User: What is the target here?

Reply: It is an integron gene cassette protein from an uncultured bacterium, possibly just one domain of it.

User: I have its sequence and that of a 79-residue helical minibinder.

Target: MSRRTWFTRCLPALTVAGTLTLTACSAGASKSSCENGRCTATATGEVNISLPDLNSTLEVQNIGNKEAVVEVNDQRATIAAGDTATVGGLSVKVVTVDGDKADFEITRAG

Starting binder: GDEFARRMRRALPRATTSFHYVDGIRQILEAMEEHPEKAALYRIVLREYVDAFREYLREKGKERLYAANMAAYEAELAQ

Where do they meet?

Reply: Mainly on a polar, acidic patch of target strands and loops, including Glu46, Asn48, Asn55, Glu59, Glu71 and Asp74. The binder approaches with its second and fourth helices. All structures and outcomes here are computed, so better or worse reflects a predicted interface and never a measured affinity. Each design is compared with the parent sequence, meaning the best one so far.

User: Binder Phe19, in the second helix, rests against target Asn55 and Ser56, while Ala68, in the fourth, grazes target Ser26. What do Phe19→Arg and Ala68→Ser do together?

Reply: This design is expected to be a weaker binder, so the parent stays. The binder shifts, with Arg19 hydrogen bonding to target Asn55 and Ser68 to the backbone of target Gly28. The new bonds may not repay the lost ring packing, though this pair alone cannot show which mutation is responsible.

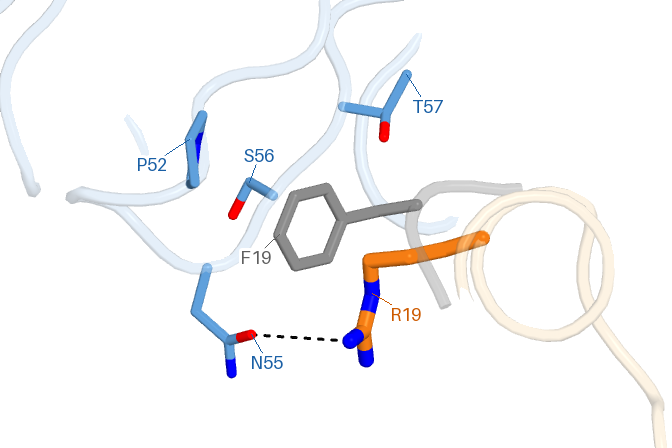
Phe19→Arg near target Asn55, Ser56 and Thr57, with the old side chain gray, the new one orange and target residues blue. In every panel, a dashed line is a polar contact in that particular model; only those that persist from model to model count as bonds in the text.

User: Binder Tyr73, in the fourth helix, has no consistent contact with the target. What about Tyr73→Val?

Reply: It is predicted to be tolerated, with no gain, and is not kept. In a shifted arrangement, binder Val73 and Ile25 meet target Trp6, Val22 meets target Phe7, and Tyr56 hydrogen bonds to target Asp74. These extra contacts apparently add little.

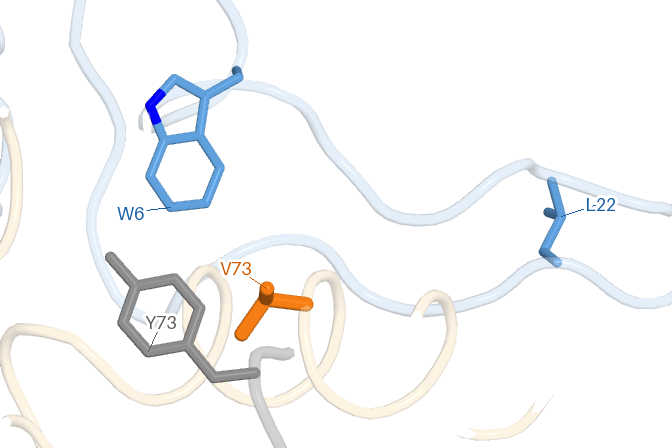
Tyr73→Val beside target Trp6 and Leu22.

User: Binder Leu29, in the second helix, lies against target Trp6. How does Leu29→Phe fare?

Reply: It is expected neither to help nor to hurt, and the parent stands. The binder moves and Phe29 finds no lasting partner, which suggests that the Trp6 contact is dispensable.

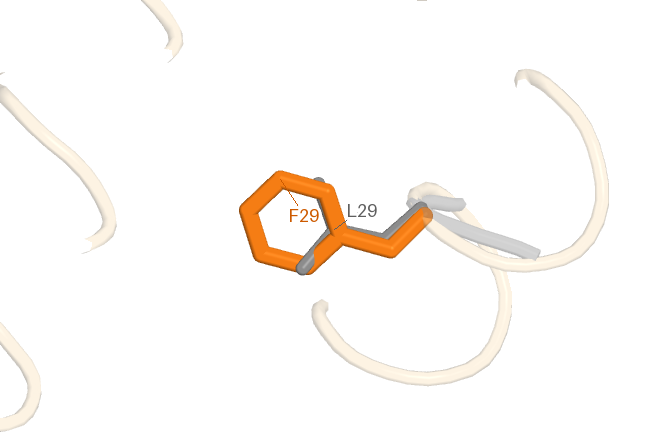
Leu29→Phe, with the old binder overlaid on the new pose and no target residue close enough to draw.

User: And Ala39→Gln, at a third-helix position that doesn't engage the target?

Reply: Predicted binding is about the same, so Ala39 stays. Although the binder repositions, the longer, polar glutamine still reaches nothing reliably.

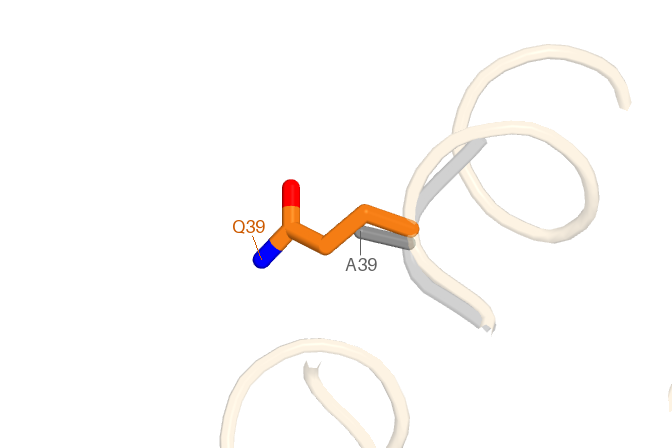
Ala39→Gln, with the old binder overlaid on the new pose and no target residue in range.

User: Binder Ala75, in the fourth helix, just brushes target Arg9. What happens with Ala75→Leu?

Reply: The mutation is predicted to be tolerated but brings no benefit, and is left behind. The binder settles differently and Leu75 holds no contact, so its added hydrophobic surface seems to go unused.

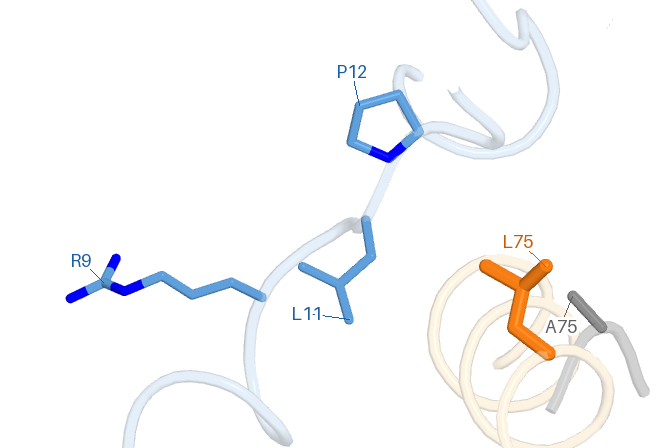
Ala75→Leu near target Arg9, Leu11 and Pro12.

User: Binder Glu30, in the second helix, has no regular target partner. Does Glu30→Gln matter?

Reply: This is an equally good predicted binder, and the parent is retained. The placement changes, but Gln30 also lacks a partner. The charge is probably too far from the acidic patch to count.

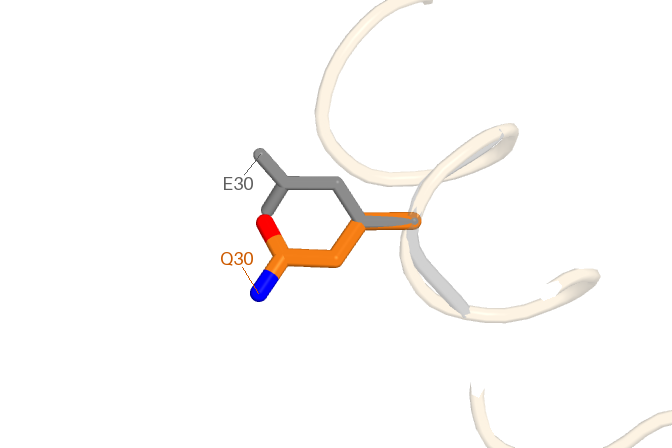
Glu30→Gln, with the old binder overlaid on the new pose and no target residue nearby.

User: What about Ala68→Ser alone, where the alanine grazes target Ser26?

Reply: It is expected to make no real difference and is not adopted. The binder shifts, and Ser68 makes no persistent contact. That points to Phe19→Arg as the likelier cause of the earlier loss.

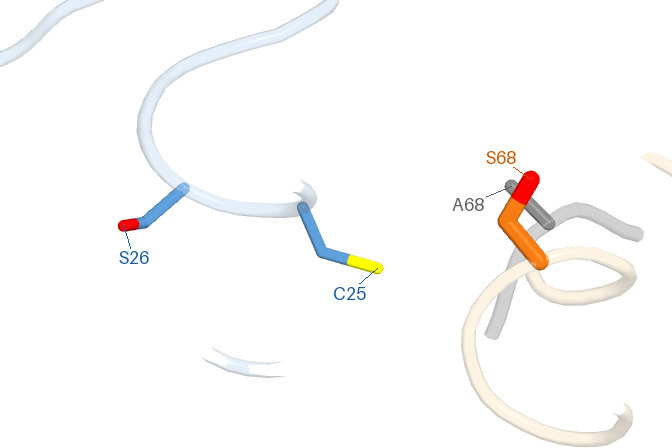
Ala68→Ser beside target Cys25 and Ser26.

User: Back to binder Phe19, against target Asn55 and Ser56. What does Phe19→His do?

Reply: It is predicted to be advantageous, and this design becomes the parent sequence. With the binder repositioned, His19 lies against target Asn55, Ser56 and Thr57, and hydrogen bonds to the side chains and backbones of Asn55 and Thr57. Histidine keeps a flat ring while adding nitrogens that can donate or accept hydrogen bonds, which likely suits this polar strand.

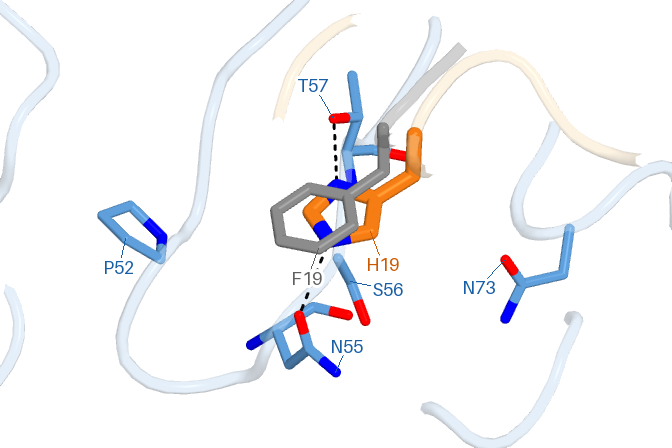
Phe19→His with target Asn55, Ser56, Thr57 and Asn73.

User: Binder Tyr56 and Lys60, in the third helix, both lightly touch target Asp74. What about Tyr56→Phe with Lys60→Phe?

Reply: The pair is predicted to be severely damaging and is dropped. No reliable bound arrangement emerges. Removing a hydroxyl and a positive charge beside an aspartate could be unfavorable, but such faint contacts hardly explain so large a loss, and the two effects cannot be separated.

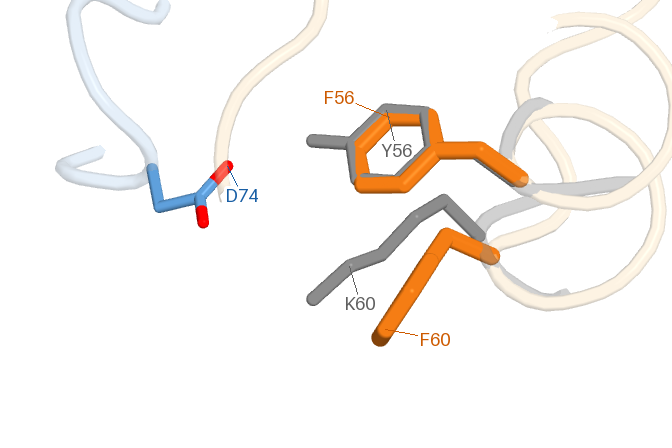
Tyr56→Phe and Lys60→Phe, overlaid on the parent's pose near target Asp74.

User: Binder Thr17, in the loop before the second helix, sits against target Asn73. How does Thr17→Ile do?

Reply: It gives a far poorer predicted binder, so the parent is unchanged. The complex cannot be placed with confidence. Isoleucine is bulkier and lacks threonine's hydroxyl, but Thr17 shows no hydrogen bond to the target, so the cause is unclear.

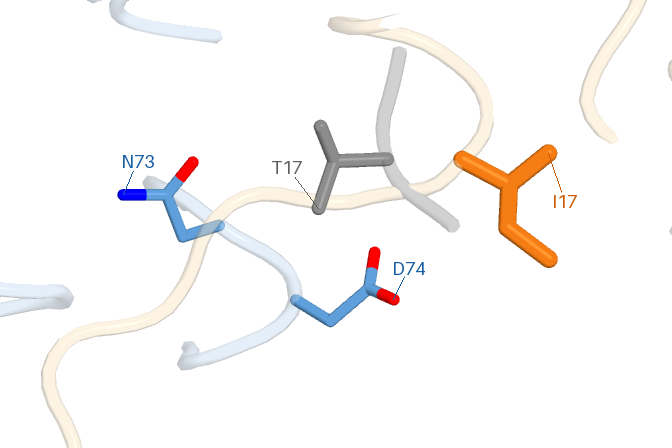
Thr17→Ile, overlaid on the parent's pose beside target Asn73 and Asp74.

User: In the fourth helix, binder Leu65 nestles against target Glu46, Val47 and Glu59, with a backbone hydrogen bond to Asn48. Binder Tyr66 touches target Asn48 and Glu59, hydrogen bonding to the latter. What of Leu65→Phe with Tyr66→His?

Reply: Expect a much weaker binder, which is not carried forward. The binder shifts, and Phe65 meets target Glu46 and Gln61 but loses Val47 and Glu59. It still bonds to Asn48, His66 hydrogen bonds to Asn48 and Glu59, and binder Arg64 gains packing against Glu46. Shape may matter more here than added hydrogen bonds, though either mutation could be responsible.

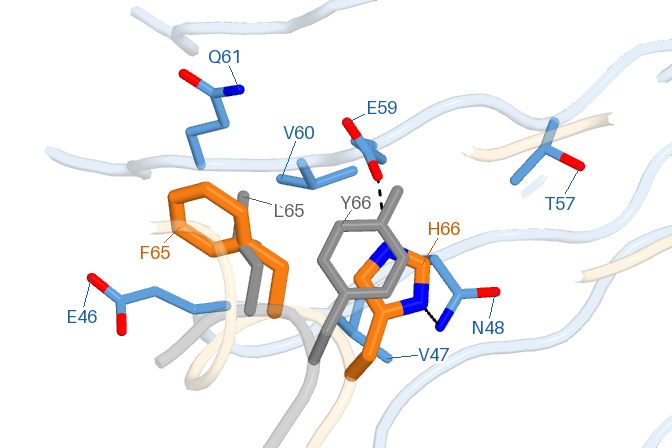
Leu65→Phe and Tyr66→His among target Glu46, Val47, Asn48, Glu59 and Gln61.

User: Binder Gly1, at the N-terminus, has no stable target contact, and Thr17 still touches target Asn73. What about Gly1→Asp with Thr17→Ile?

Reply: This design is expected to be a stronger binder and becomes the parent, carrying both mutations. Ile17 rests against target Asn73 as threonine did, and Asp1 engages nothing. The contacts don't explain the reversal from Thr17→Ile alone. Aspartate can stabilize the start of a helix, but that is conjecture, and Gly1→Asp has not been tested by itself.

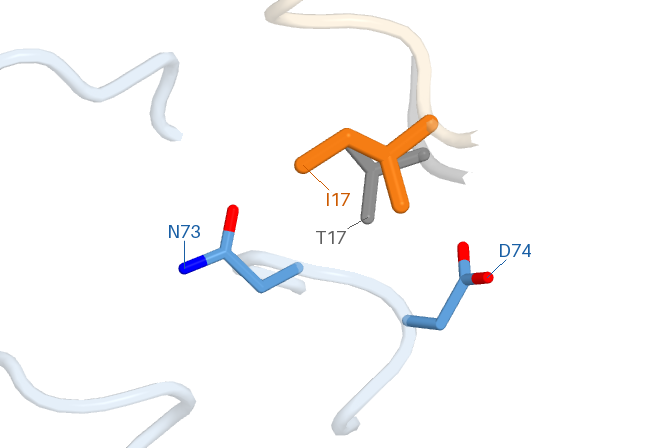
Thr17→Ile beside target Asn73 and Asp74.

User: Binder Lys62, in the fourth helix, lies against target Glu59 and forms salt bridges with Glu59, Glu71 and Asp74. What does Lys62→Glu do?

Reply: It is expected to hurt badly, and Lys62 stays. The prediction finds no convincing complex. A negative charge among these carboxylates probably turns attraction into repulsion.

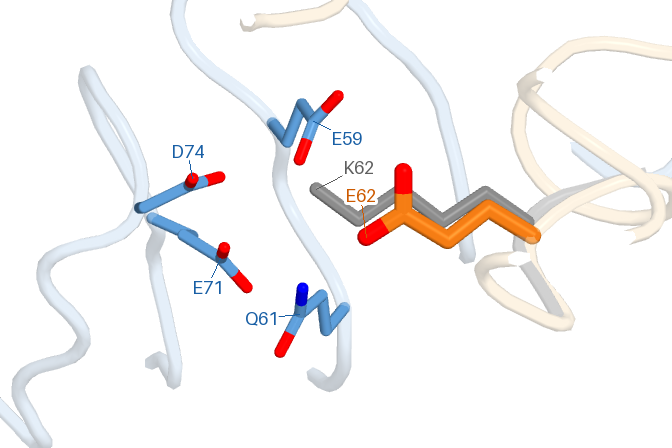
Lys62→Glu, overlaid on the parent's pose near target Glu59, Glu71 and Asp74.

User: And Lys62→Leu with Leu65→Arg? The lysine has those salt bridges, and the leucine contacts target Glu46, Val47, Asn48 and Glu59.

Reply: The result is a far poorer predicted binder, and the parent holds. Again no dependable binding mode appears. Leucine cannot form salt bridges, and arginine may fit poorly into Leu65's space. Neither effect is isolated, but moving the positive charge along the helix does not seem to compensate.

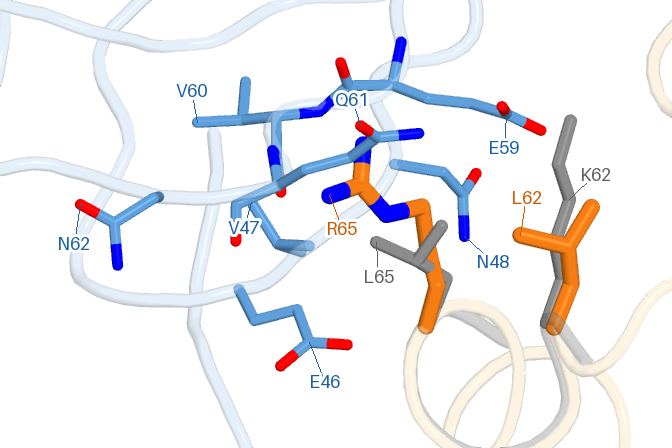
Lys62→Leu and Leu65→Arg, overlaid on the parent's pose near target Glu46, Val47, Asn48 and Glu59.

User: Binder His19 hydrogen bonds to target Asn55 and Thr57 and touches Ser56. What about His19→Leu?

Reply: That mutation is predicted to be highly damaging and is discarded. The binder has no well-defined position on the target. Leucine offers neither a flat ring nor polar side-chain atoms, so it likely loses both of histidine's assets.

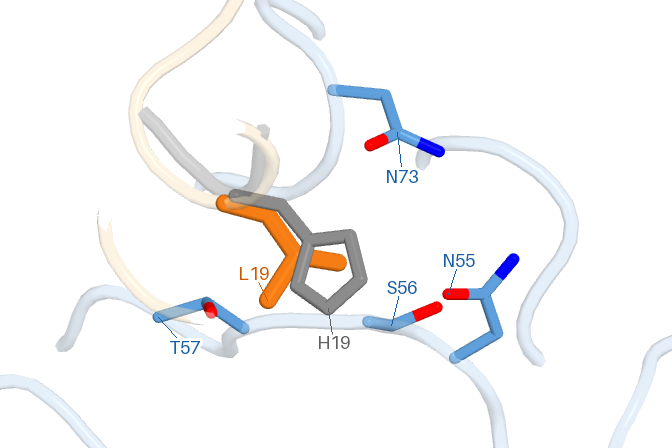
His19→Leu, overlaid on the parent's pose near target Asn55, Ser56 and Thr57.

User: From those same His19 contacts, what about His19→Tyr with Glu59→Leu? The binder's own Glu59, in the third helix, doesn't engage the target.

Reply: Together they are expected to hurt considerably, so the parent remains. The binder shifts, and Tyr19 keeps target Ser56 and a hydrogen bond to Asn55, but loses Thr57 and the backbone bond. Tyrosine may be too long for histidine's bonding pattern. Leu59 contacts nothing consistently, though it could share the blame.

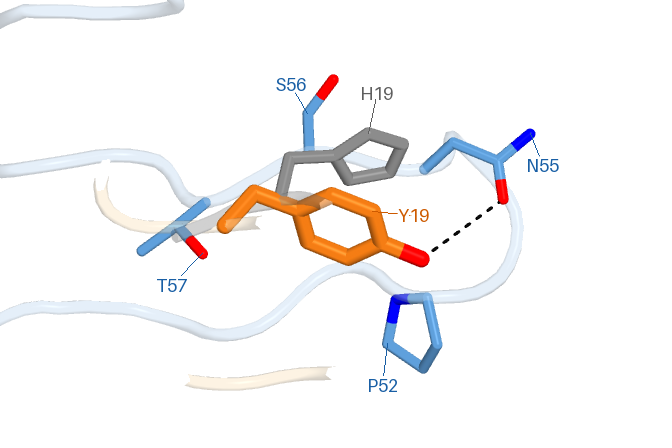
His19→Tyr with target Asn55, Ser56 and Thr57.

User: Binder Met70, in the fourth helix, makes no lasting target contact. How does Met70→Phe fare?

Reply: It is expected to help, and the design becomes the parent. Phe70 doesn't engage the target either, but the binder shifts. Its Arg64 now presses against target Glu46, and Leu65 gains a backbone-to-backbone hydrogen bond with target Asn48. The effect seems indirect, perhaps through how the helix sits.

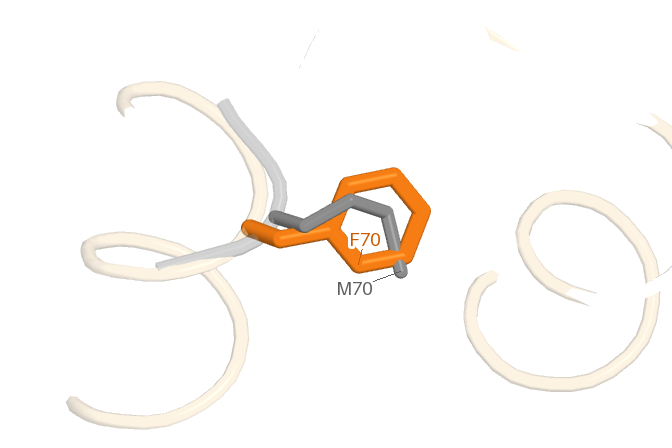
Met70→Phe, with the old binder overlaid on the new pose and no target residue within reach.

User: In this parent, neither binder Leu29 nor fourth-helix Ala72 keeps a target contact. What do Leu29→Trp and Ala72→Glu do?

Reply: They are predicted to be tolerated, without improvement, and are not kept. Neither new side chain finds a partner. The binder moves and its Tyr56 hydrogen bonds to target Asp74, again with no evident benefit.

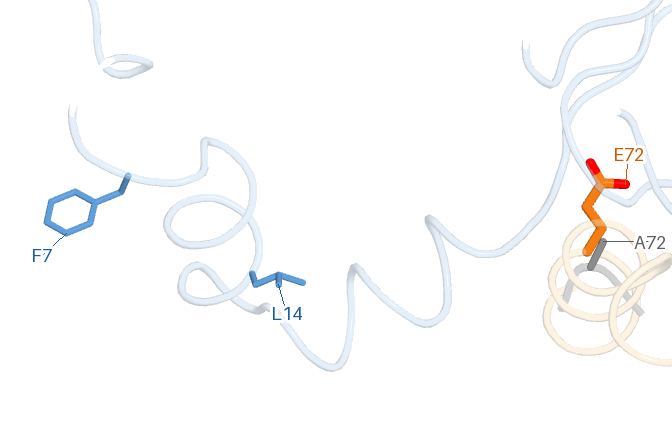
Ala72→Glu near target Phe7 and Leu14.

User: Which design is best overall?

Reply: The one carrying Gly1→Asp, Thr17→Ile, Phe19→His and Met70→Phe. It is expected to be a much stronger binder than the starting design, and its interface is predicted with confidence.

Final binder: DDEFARRMRRALPRATISHHYVDGIRQILEAMEEHPEKAALYRIVLREYVDAFREYLREKGKERLYAANFAAYEAELAQ

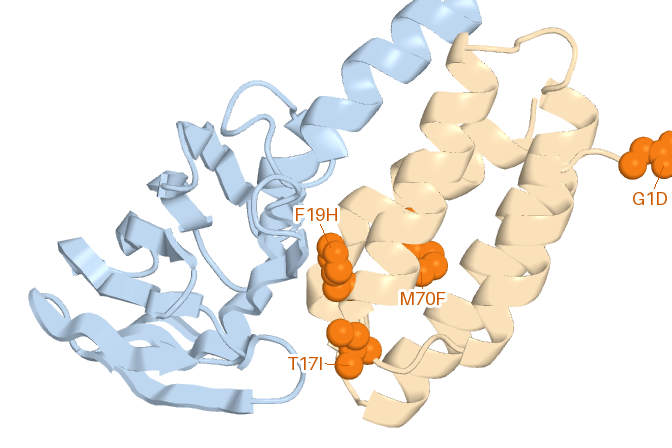
The final complex, with the target pale blue, the binder pale orange and side chains that differ from the start as orange spheres.

User: So what does this target want from a binder?

Reply: The predictions favor a compact polar ring at binder position 19, where histidine bonds to target Asn55 and Thr57, and a positive charge at 62, where lysine pairs with target Glu59 and Glu71. They favor retaining aliphatic Leu65 and aromatic Tyr66 against the strands around target Asn48 and Glu59, though these were only changed in pairs.

Binder Ser18 and Asn69 hydrogen bond to target Glu59 and Asn48 respectively, and Arg64 forms a salt bridge with Glu46, but none was varied. Phe70 appears to help indirectly, and Ile17, against target Asn73, is favored only alongside Asp1.

The predictions argue against arginine, leucine or probably tyrosine at binder position 19, losing the positive charge at 62, and placing phenylalanines at both 56 and 60. Changes at 29, 30, 39, 68, 72, 73 and 75 gain little, so the priority is matching shape, charge and hydrogen bonds to the target's polar, acidic strands.